# A nanobody against an archaeal DUF3795 protein

The target is a DUF3795 domain-containing protein from a Candidatus Bathyarchaeota archaeon.

Target sequence: MADMDHSLLAPCGILCTLCVAYQGYTMKGTQRKHKCTGCRDYNKNCAFLKRDCEKLKENLVDYCIECIDFPCENLMRIDKRYREKYETSLIENLCEIQKIGATQFIEKQLERYKCPNCRETICMHTVKCYNCGYQLQS

Starting nanobody: QVQLQESGGGLVQAGGSLRLSCAASGTTDNIGEMGWYRQAPGKERELVAGIFNNIVTEYADSVKSRFTISRDNAKNTVYLQMNSLKPEDTAVYYCAAINRIRDNEEYWGQGTQVTVSS

Folding the sequences together gives this model.
Amino acid sequence: MADMDHSLLAPCGILCTLCVAYQGYTMKGTQRKHKCTGCRDYNKNCAFLKRDCEKLKENLVDYCIECIDFPCENLMRIDKRYREKYETSLIENLCEIQKIGATQFIEKQLERYKCPNCRETICMHTVKCYNCGYQLQS
Amino acid sequence: QVQLQESGGGLVQAGGSLRLSCAASGTTDNIGEMGWYRQAPGKERELVAGIFNNIVTEYADSVKSRFTISRDNAKNTVYLQMNSLKPEDTAVYYCAAINRIRDNEEYWGQGTQVTVSS
Repeated sequence: MADMDHSLLAPCGILCTLCVAYQGYTMKGTQRKHKCTGCRDYNKNCAFLKRDCEKLKENLVDYCIECIDFPCENLMRIDKRYREKYETSLIENLCEIQKIGATQFIEKQLERYKCPNCRETICMHTVKCYNCGYQLQS
Repeated sequence: QVQLQESGGGLVQAGGSLRLSCAASGTTDNIGEMGWYRQAPGKERELVAGIFNNIVTEYADSVKSRFTISRDNAKNTVYLQMNSLKPEDTAVYYCAAINRIRDNEEYWGQGTQVTVSS
């Protein structure tokens, strides 16, 4: 079995390596003093579900789709924002993870966001590659 | 342990309709997505439709607008309403419950034959 690190696949279905905060930047492009280490760590800059959900805080579920209340109101609100702003559905991601598993899902996400210029990871929030400056057309 | 039992298959003329049922029994409190898959002779098994908690549904492009998946949680039963059937829909239809997150478990029914004659 591949030993891919699934800890960066957030409980909400976002791969944290795609996130602007994990990559070390703000939405305005300034470099953060303290880089996000992933949603599964207790991270004060990216905890919208984990901060407000005791089941995630106490590790009672690994993914929101495992919760009896899935999809809950908080998840649906954030899902709508992501559909509108980032062409991404958290709920669809979670369903895909359940069907194909975390490893295959991560591989698909990394291919989707691979920088065509330098092959590093493009940020999903800003659609910019911070390694080479490439800007993905949206 | 989960057992899935399909019913409702059969022979139908093109343009007709069928409704498939899949009843789940056993220890059903950890069932994740339930769905319908189909396999025609010589082809790989493919997803037809899936449903999560009566809210999230998905469909193969080839069946969109013609097929509708629904779930009765009280009966632990999933239905596939198939309208405007085409000969290309001929296959064995399998009910499945798949969860590759916690337990990496797959449960499959025995399958029910759907045959659409021209």

The site spans helices and loops, offering acidic D62 and E66, hydrophobic I65, F70, P71, I91 and C95, and a helical stretch bearing Q98 and K99. Both chains are numbered sequentially, without an antibody scheme. All structures and outcomes here are computed predictions, not laboratory observations.

Each mutant is built on and compared with the reference, the best design so far.

## R100W

Binder R100, in CDR3, hydrogen-bonds to the backbone of target Q98 and K99 and rests against K99 and I100. R100W likely disfavors complex formation. The mutant has no reliable pose, perhaps because a rigid indole fits poorly where a flexible, charged chain lay.

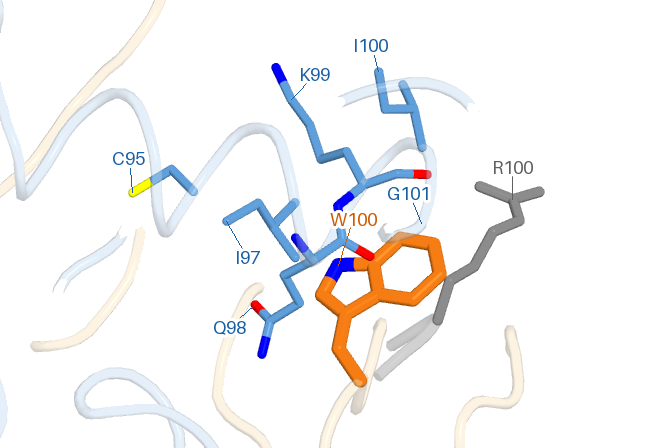
R100W is overlaid on the reference pose near target Q98, K99 and I100, with the old side chain gray, the new one orange and target residues blue. The close-ups each come from a single predicted structure, whose polar contacts are dashed; the description keeps to bonds found in a majority of the models.

## G32S and E33M

In CDR1, G32 grazes target Q98, while binder E33 makes a backbone hydrogen bond to Q98 and touches target K99. With both mutations in place, the binder is predicted to bind far better, and it becomes the reference.

The serine hydrogen-bonds to Q98, while the methionine keeps the backbone bond and covers both Q98 and K99. Methionine may suit their aliphatic portions without the cost of burying a charge.

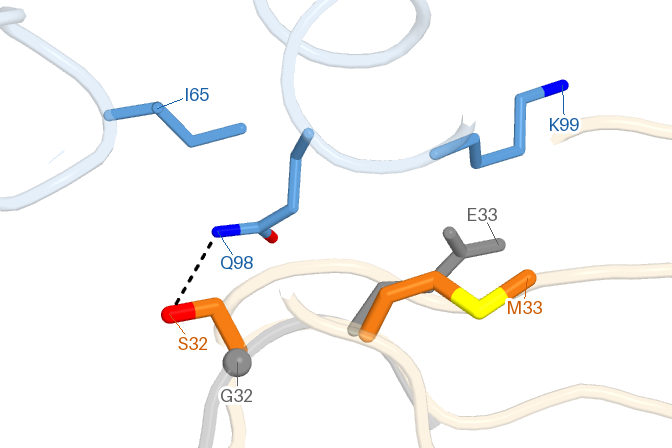
G32S and E33M are shown with target I65, Q98 and K99.

## F52Y and I101G

F52 in CDR2 contacts target C95 and K99, and I101 in CDR3 nestles among target Y63, E66, I97 and Q98. Under F52Y and I101G, predicted binding is much worse. No dependable pose emerges. Glycine probably leaves a cavity, though the added tyrosine hydroxyl could also interfere.

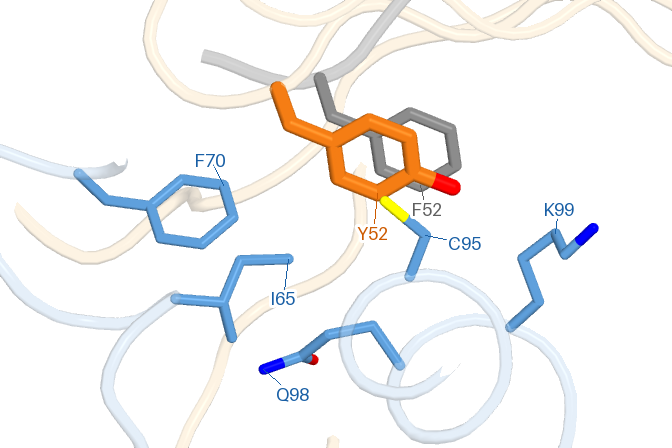
F52Y is shown with target C95, Q98 and K99.

## I98T and I101T

Binder I98 leans on target K99, while binder I101 fills the niche between target Y63 and I97. With threonine at both positions, binding is expected to fall sharply relative to the reference. The complex cannot be modelled with confidence. Threonine retains the branching of isoleucine but is smaller and polar, so lost hydrophobic packing is a plausible cause.

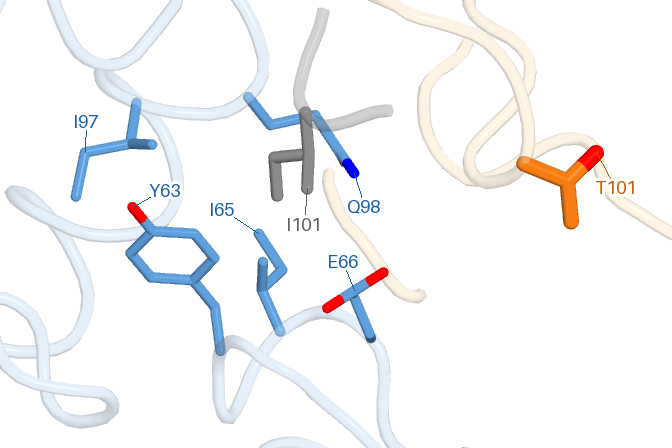
I101T is overlaid on the reference pose among target Y63, E66, I97 and Q98.

## F52H and N53W

Binder F52 touches target C95 and K99, and its neighbor N53 meets target F70 and hydrogen-bonds to the backbone of target C67. This pair of mutations is predicted to be strongly detrimental to binding.

The histidine hydrogen-bonds to target Q98, and the tryptophan bonds to the target backbone at I65 and C67 while lying against C67, I68 and F70. These seemingly favorable contacts do not explain the loss.

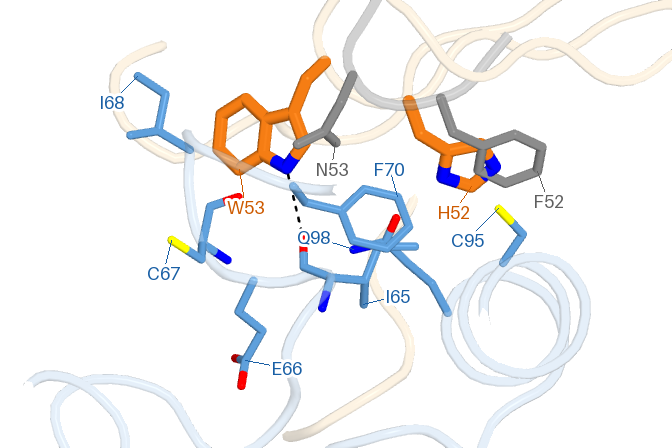
F52H and N53W are shown with target I65, C67, F70 and Q98.

## E105Y

E105 in CDR3 has no lasting contact with the target. E105Y likely favors complex formation and is carried forward.

The tyrosine has no steady partner either. Elsewhere, binder F52 gains contact with target I65 and Q98, and binder E58 no longer sits near the like charge of target E96. Any benefit appears indirect, perhaps through loop conformation or reduced negative charge.

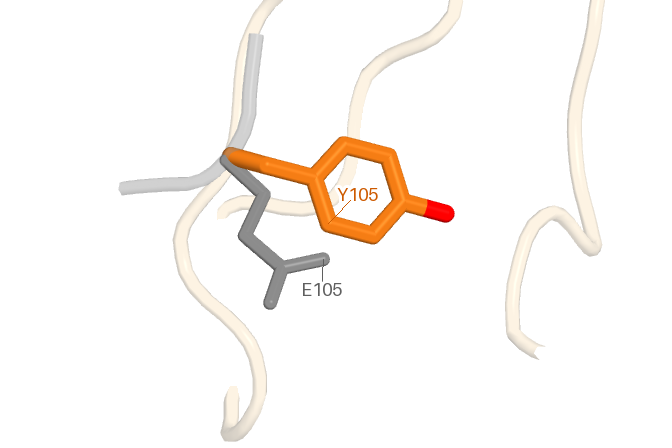
E105Y is shown with no target residue near enough to draw.

## S32G

Binder S32 hydrogen-bonds to target Q98. With glycine restored, the binder is expected to bind about equally well, so the reference keeps serine. Glycine only brushes Q98. The serine bond thus seems dispensable, which points to E33M as the main source of that pair's earlier gain.

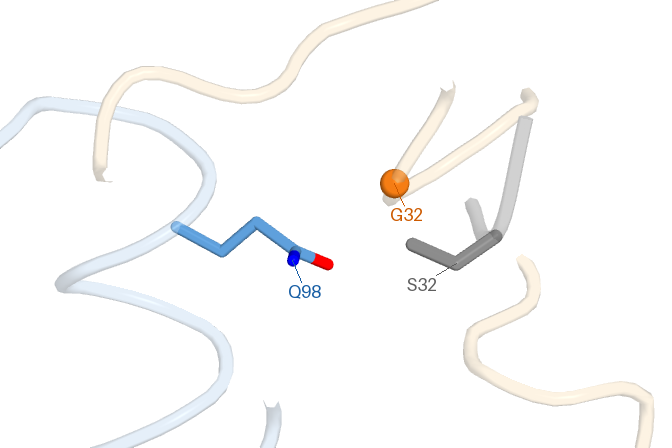
S32G is shown beside target Q98.

## N30G and R100G

N30 in CDR1 has no stable target contact, whereas binder R100 pairs backbone to backbone with target Q98 and lies along target K99, I100 and G101. Under the two glycine mutations, modelled binding is far worse. The pose becomes uncertain. Lost packing and a looser CDR3 backbone are likely causes, although N30G may contribute.

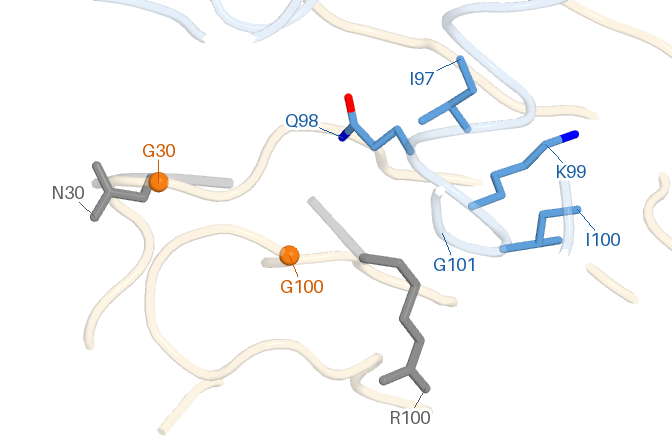
N30G and R100G are overlaid on the reference pose, with target Q98, K99, I100 and G101.

## R102I

Binder R102 forms salt bridges with target D62 and E66 and hydrogen-bonds to the backbone of target L60. With R102I, binding is expected to drop steeply relative to the reference. No trustworthy pose remains. Isoleucine can replace none of these polar interactions, suggesting that the acidic patch needs a positive partner.

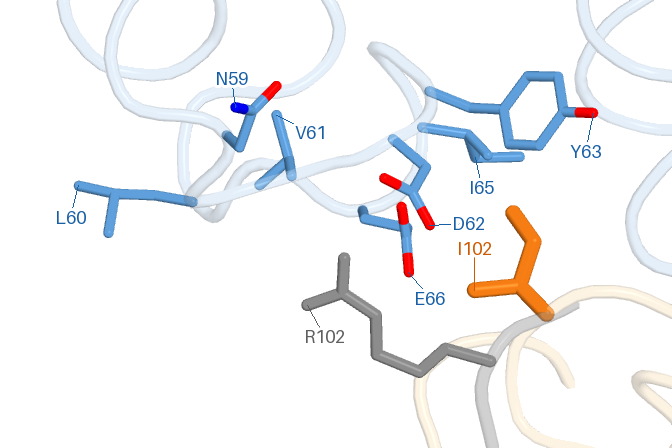
R102I is overlaid on the reference pose near target L60, D62 and E66.

## F52V and N99M

Binder F52 spans target I65, C95, Q98 and K99, and binder N99 rests on that same Q98. Together, F52V and N99M are predicted to be highly detrimental to binding. The binder cannot be placed reliably. Valine is probably too short to cover this surface, but the methionine's effect cannot be separated out.

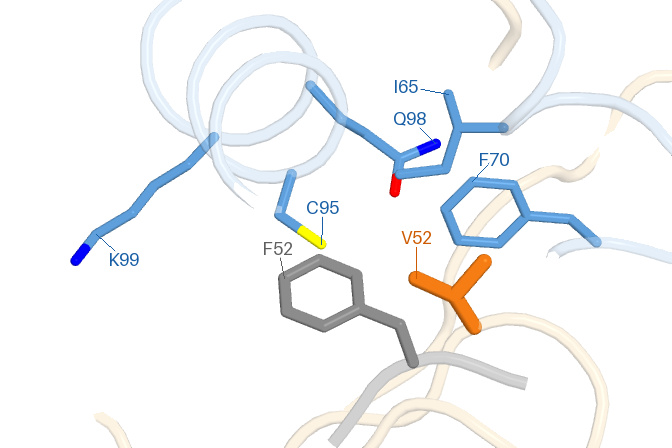
F52V is shown with target I65, C95, Q98 and K99.

## F52H and R100K

Binder F52 lies against target Q98 and its surroundings without a side-chain hydrogen bond, while binder R100 pairs with the Q98 backbone. F52H with R100K likely favors complex formation, and this mutant becomes the reference.

Histidine keeps contact with target C95 and K99 and adds a hydrogen bond to Q98. Lysine preserves the backbone pairing and the packing against target K99 and I100. A polar ring may suit the glutamine, though either mutation could account for the gain. The earlier setback with F52H may therefore owe more to N53W.

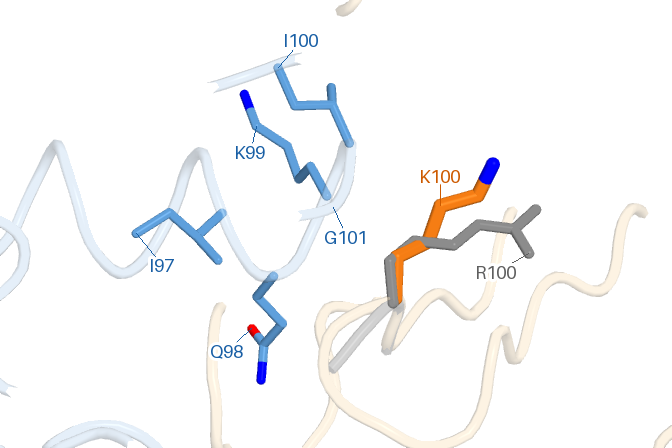
R100K is shown with target Q98, K99 and I100.

## I31L and H52L

Binder I31 now touches target E66, and binder H52 engages target C95, Q98 and K99. With leucine at both positions, the binder is predicted to bind much worse.

Binder L31 has no steady contact, and L52 shifts to target I65 and F70. Binder positions 33, 52 and 53 lose their hydrogen bonds to Q98, which a regained bond from binder S32 apparently cannot offset.

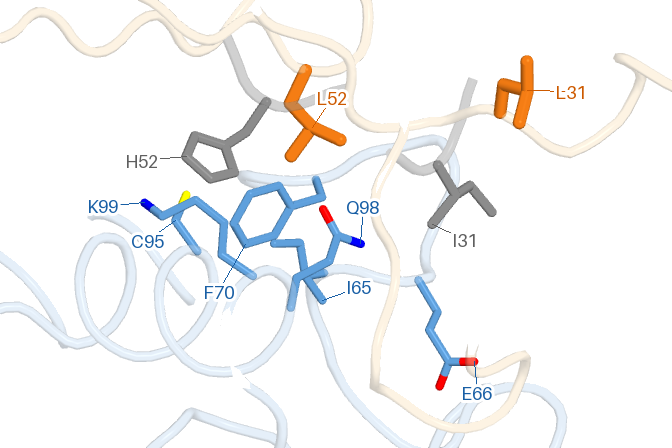
I31L and H52L are shown with target I65, E66, F70 and Q98.

## E58Y and I101T

E58 in CDR2 forms a salt bridge with target K99, and binder I101 sits among target Y63, E66, I97 and Q98. Under E58Y and I101T, computed binding is far worse. No convincing pose is found. Losing the charge pair and shrinking the hydrophobic side chain could each contribute.

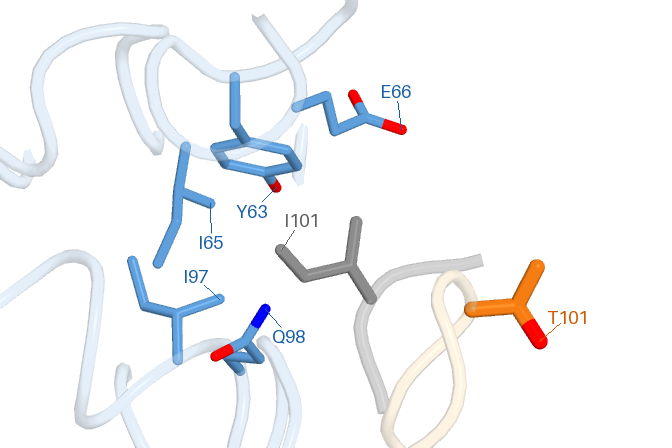
I101T is overlaid on the reference pose beside target Y63, E66 and I97.

## M33L and I55G

Binder M33 contacts target K99 and makes a backbone bond to target Q98, while binder I55 only skims target F70 and P71. With M33L and I55G, binding is expected to decrease greatly. The bound arrangement is unresolved. Branched leucine may fit less well than methionine, or glycine may loosen CDR2.

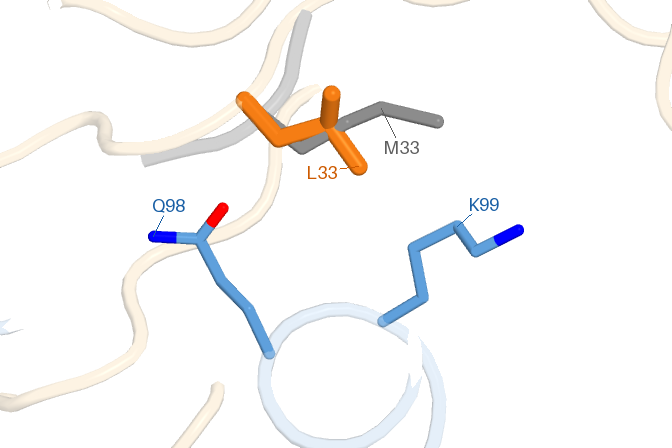
M33L is overlaid on the reference pose near target Q98 and K99.

## V56L and R102V

Binder V56 sits against target F70, P71, I91 and C95, and binder R102 bridges target D62 and E66. V56L with R102V is predicted to be severely detrimental to binding. The mutant has no credible pose. Losing the salt bridges could suffice, as R102I suggests, so the tolerance for leucine remains unknown.

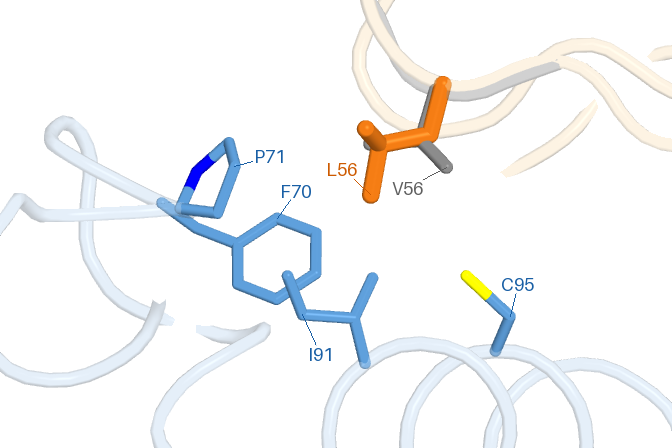
V56L is overlaid on the reference pose among target F70, P71, I91 and C95.

## H52F and N54R

Binder H52 hydrogen-bonds to target Q98, while binder N54 has no persistent target contact. H52F with N54R likely disfavors complex formation by a wide margin.

The phenylalanine settles on target I65 and F70, the arginine finds no steady partner, and binder positions 33, 52 and 53 lose their bonds to Q98. Since earlier references accommodate phenylalanine, N54R or the changed background may share responsibility.

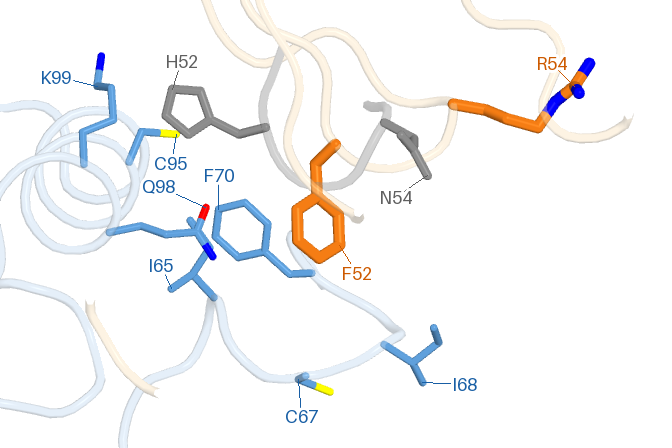
H52F and N54R are shown with target I65, F70, C95 and Q98.

## The resulting design

The best design carries G32S, E33M, F52H, R100K and E105Y. It is predicted to bind far better than the starting nanobody, with a confidently modelled interface.

Final sequence: QVQLQESGGGLVQAGGSLRLSCAASGTTDNISMMGWYRQAPGKERELVAGIHNNIVTEYADSVKSRFTISRDNAKNTVYLQMNSLKPEDTAVYYCAAINKIRDNYEYWGQGTQVTVSS

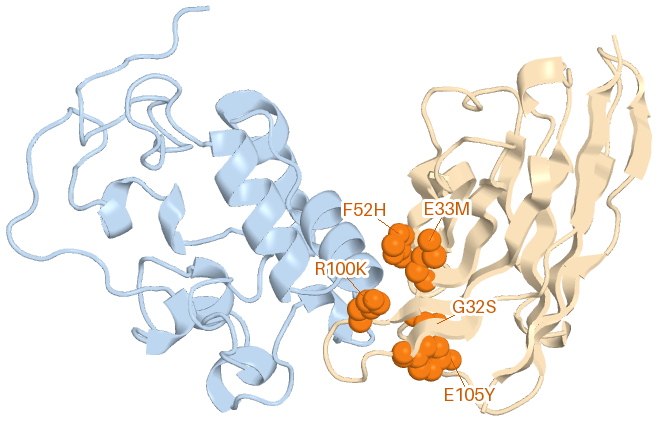
The whole final complex shows the target in pale blue and the binder in pale orange, with side chains that differ from the start as orange spheres.

## What the target asks of a binder

The predictions favor a binder that surrounds target Q98 and K99. Binder M33 and K100 make backbone hydrogen bonds to Q98, H52 and N53 add further bonds, and E58 pairs with K99. The preferred side chains appear to be methionine at binder position 33, a ring such as histidine at 52, and a flexible cation at 100.

Around this center, the predictions favor binder R102 against the target's acidic D62 and E66, and hydrophobic packing from binder V56, I98 and I101, although those three are mutated only in pairs. Tyrosine is preferred to glutamate at binder position 105, despite making no steady contact.

The clearest changes to avoid in the binder are tryptophan at 100 and an aliphatic residue at 102. Paired mutations also caution against glycine at 100, glycine or threonine at 101, aliphatic residues at 52 and tryptophan at 53.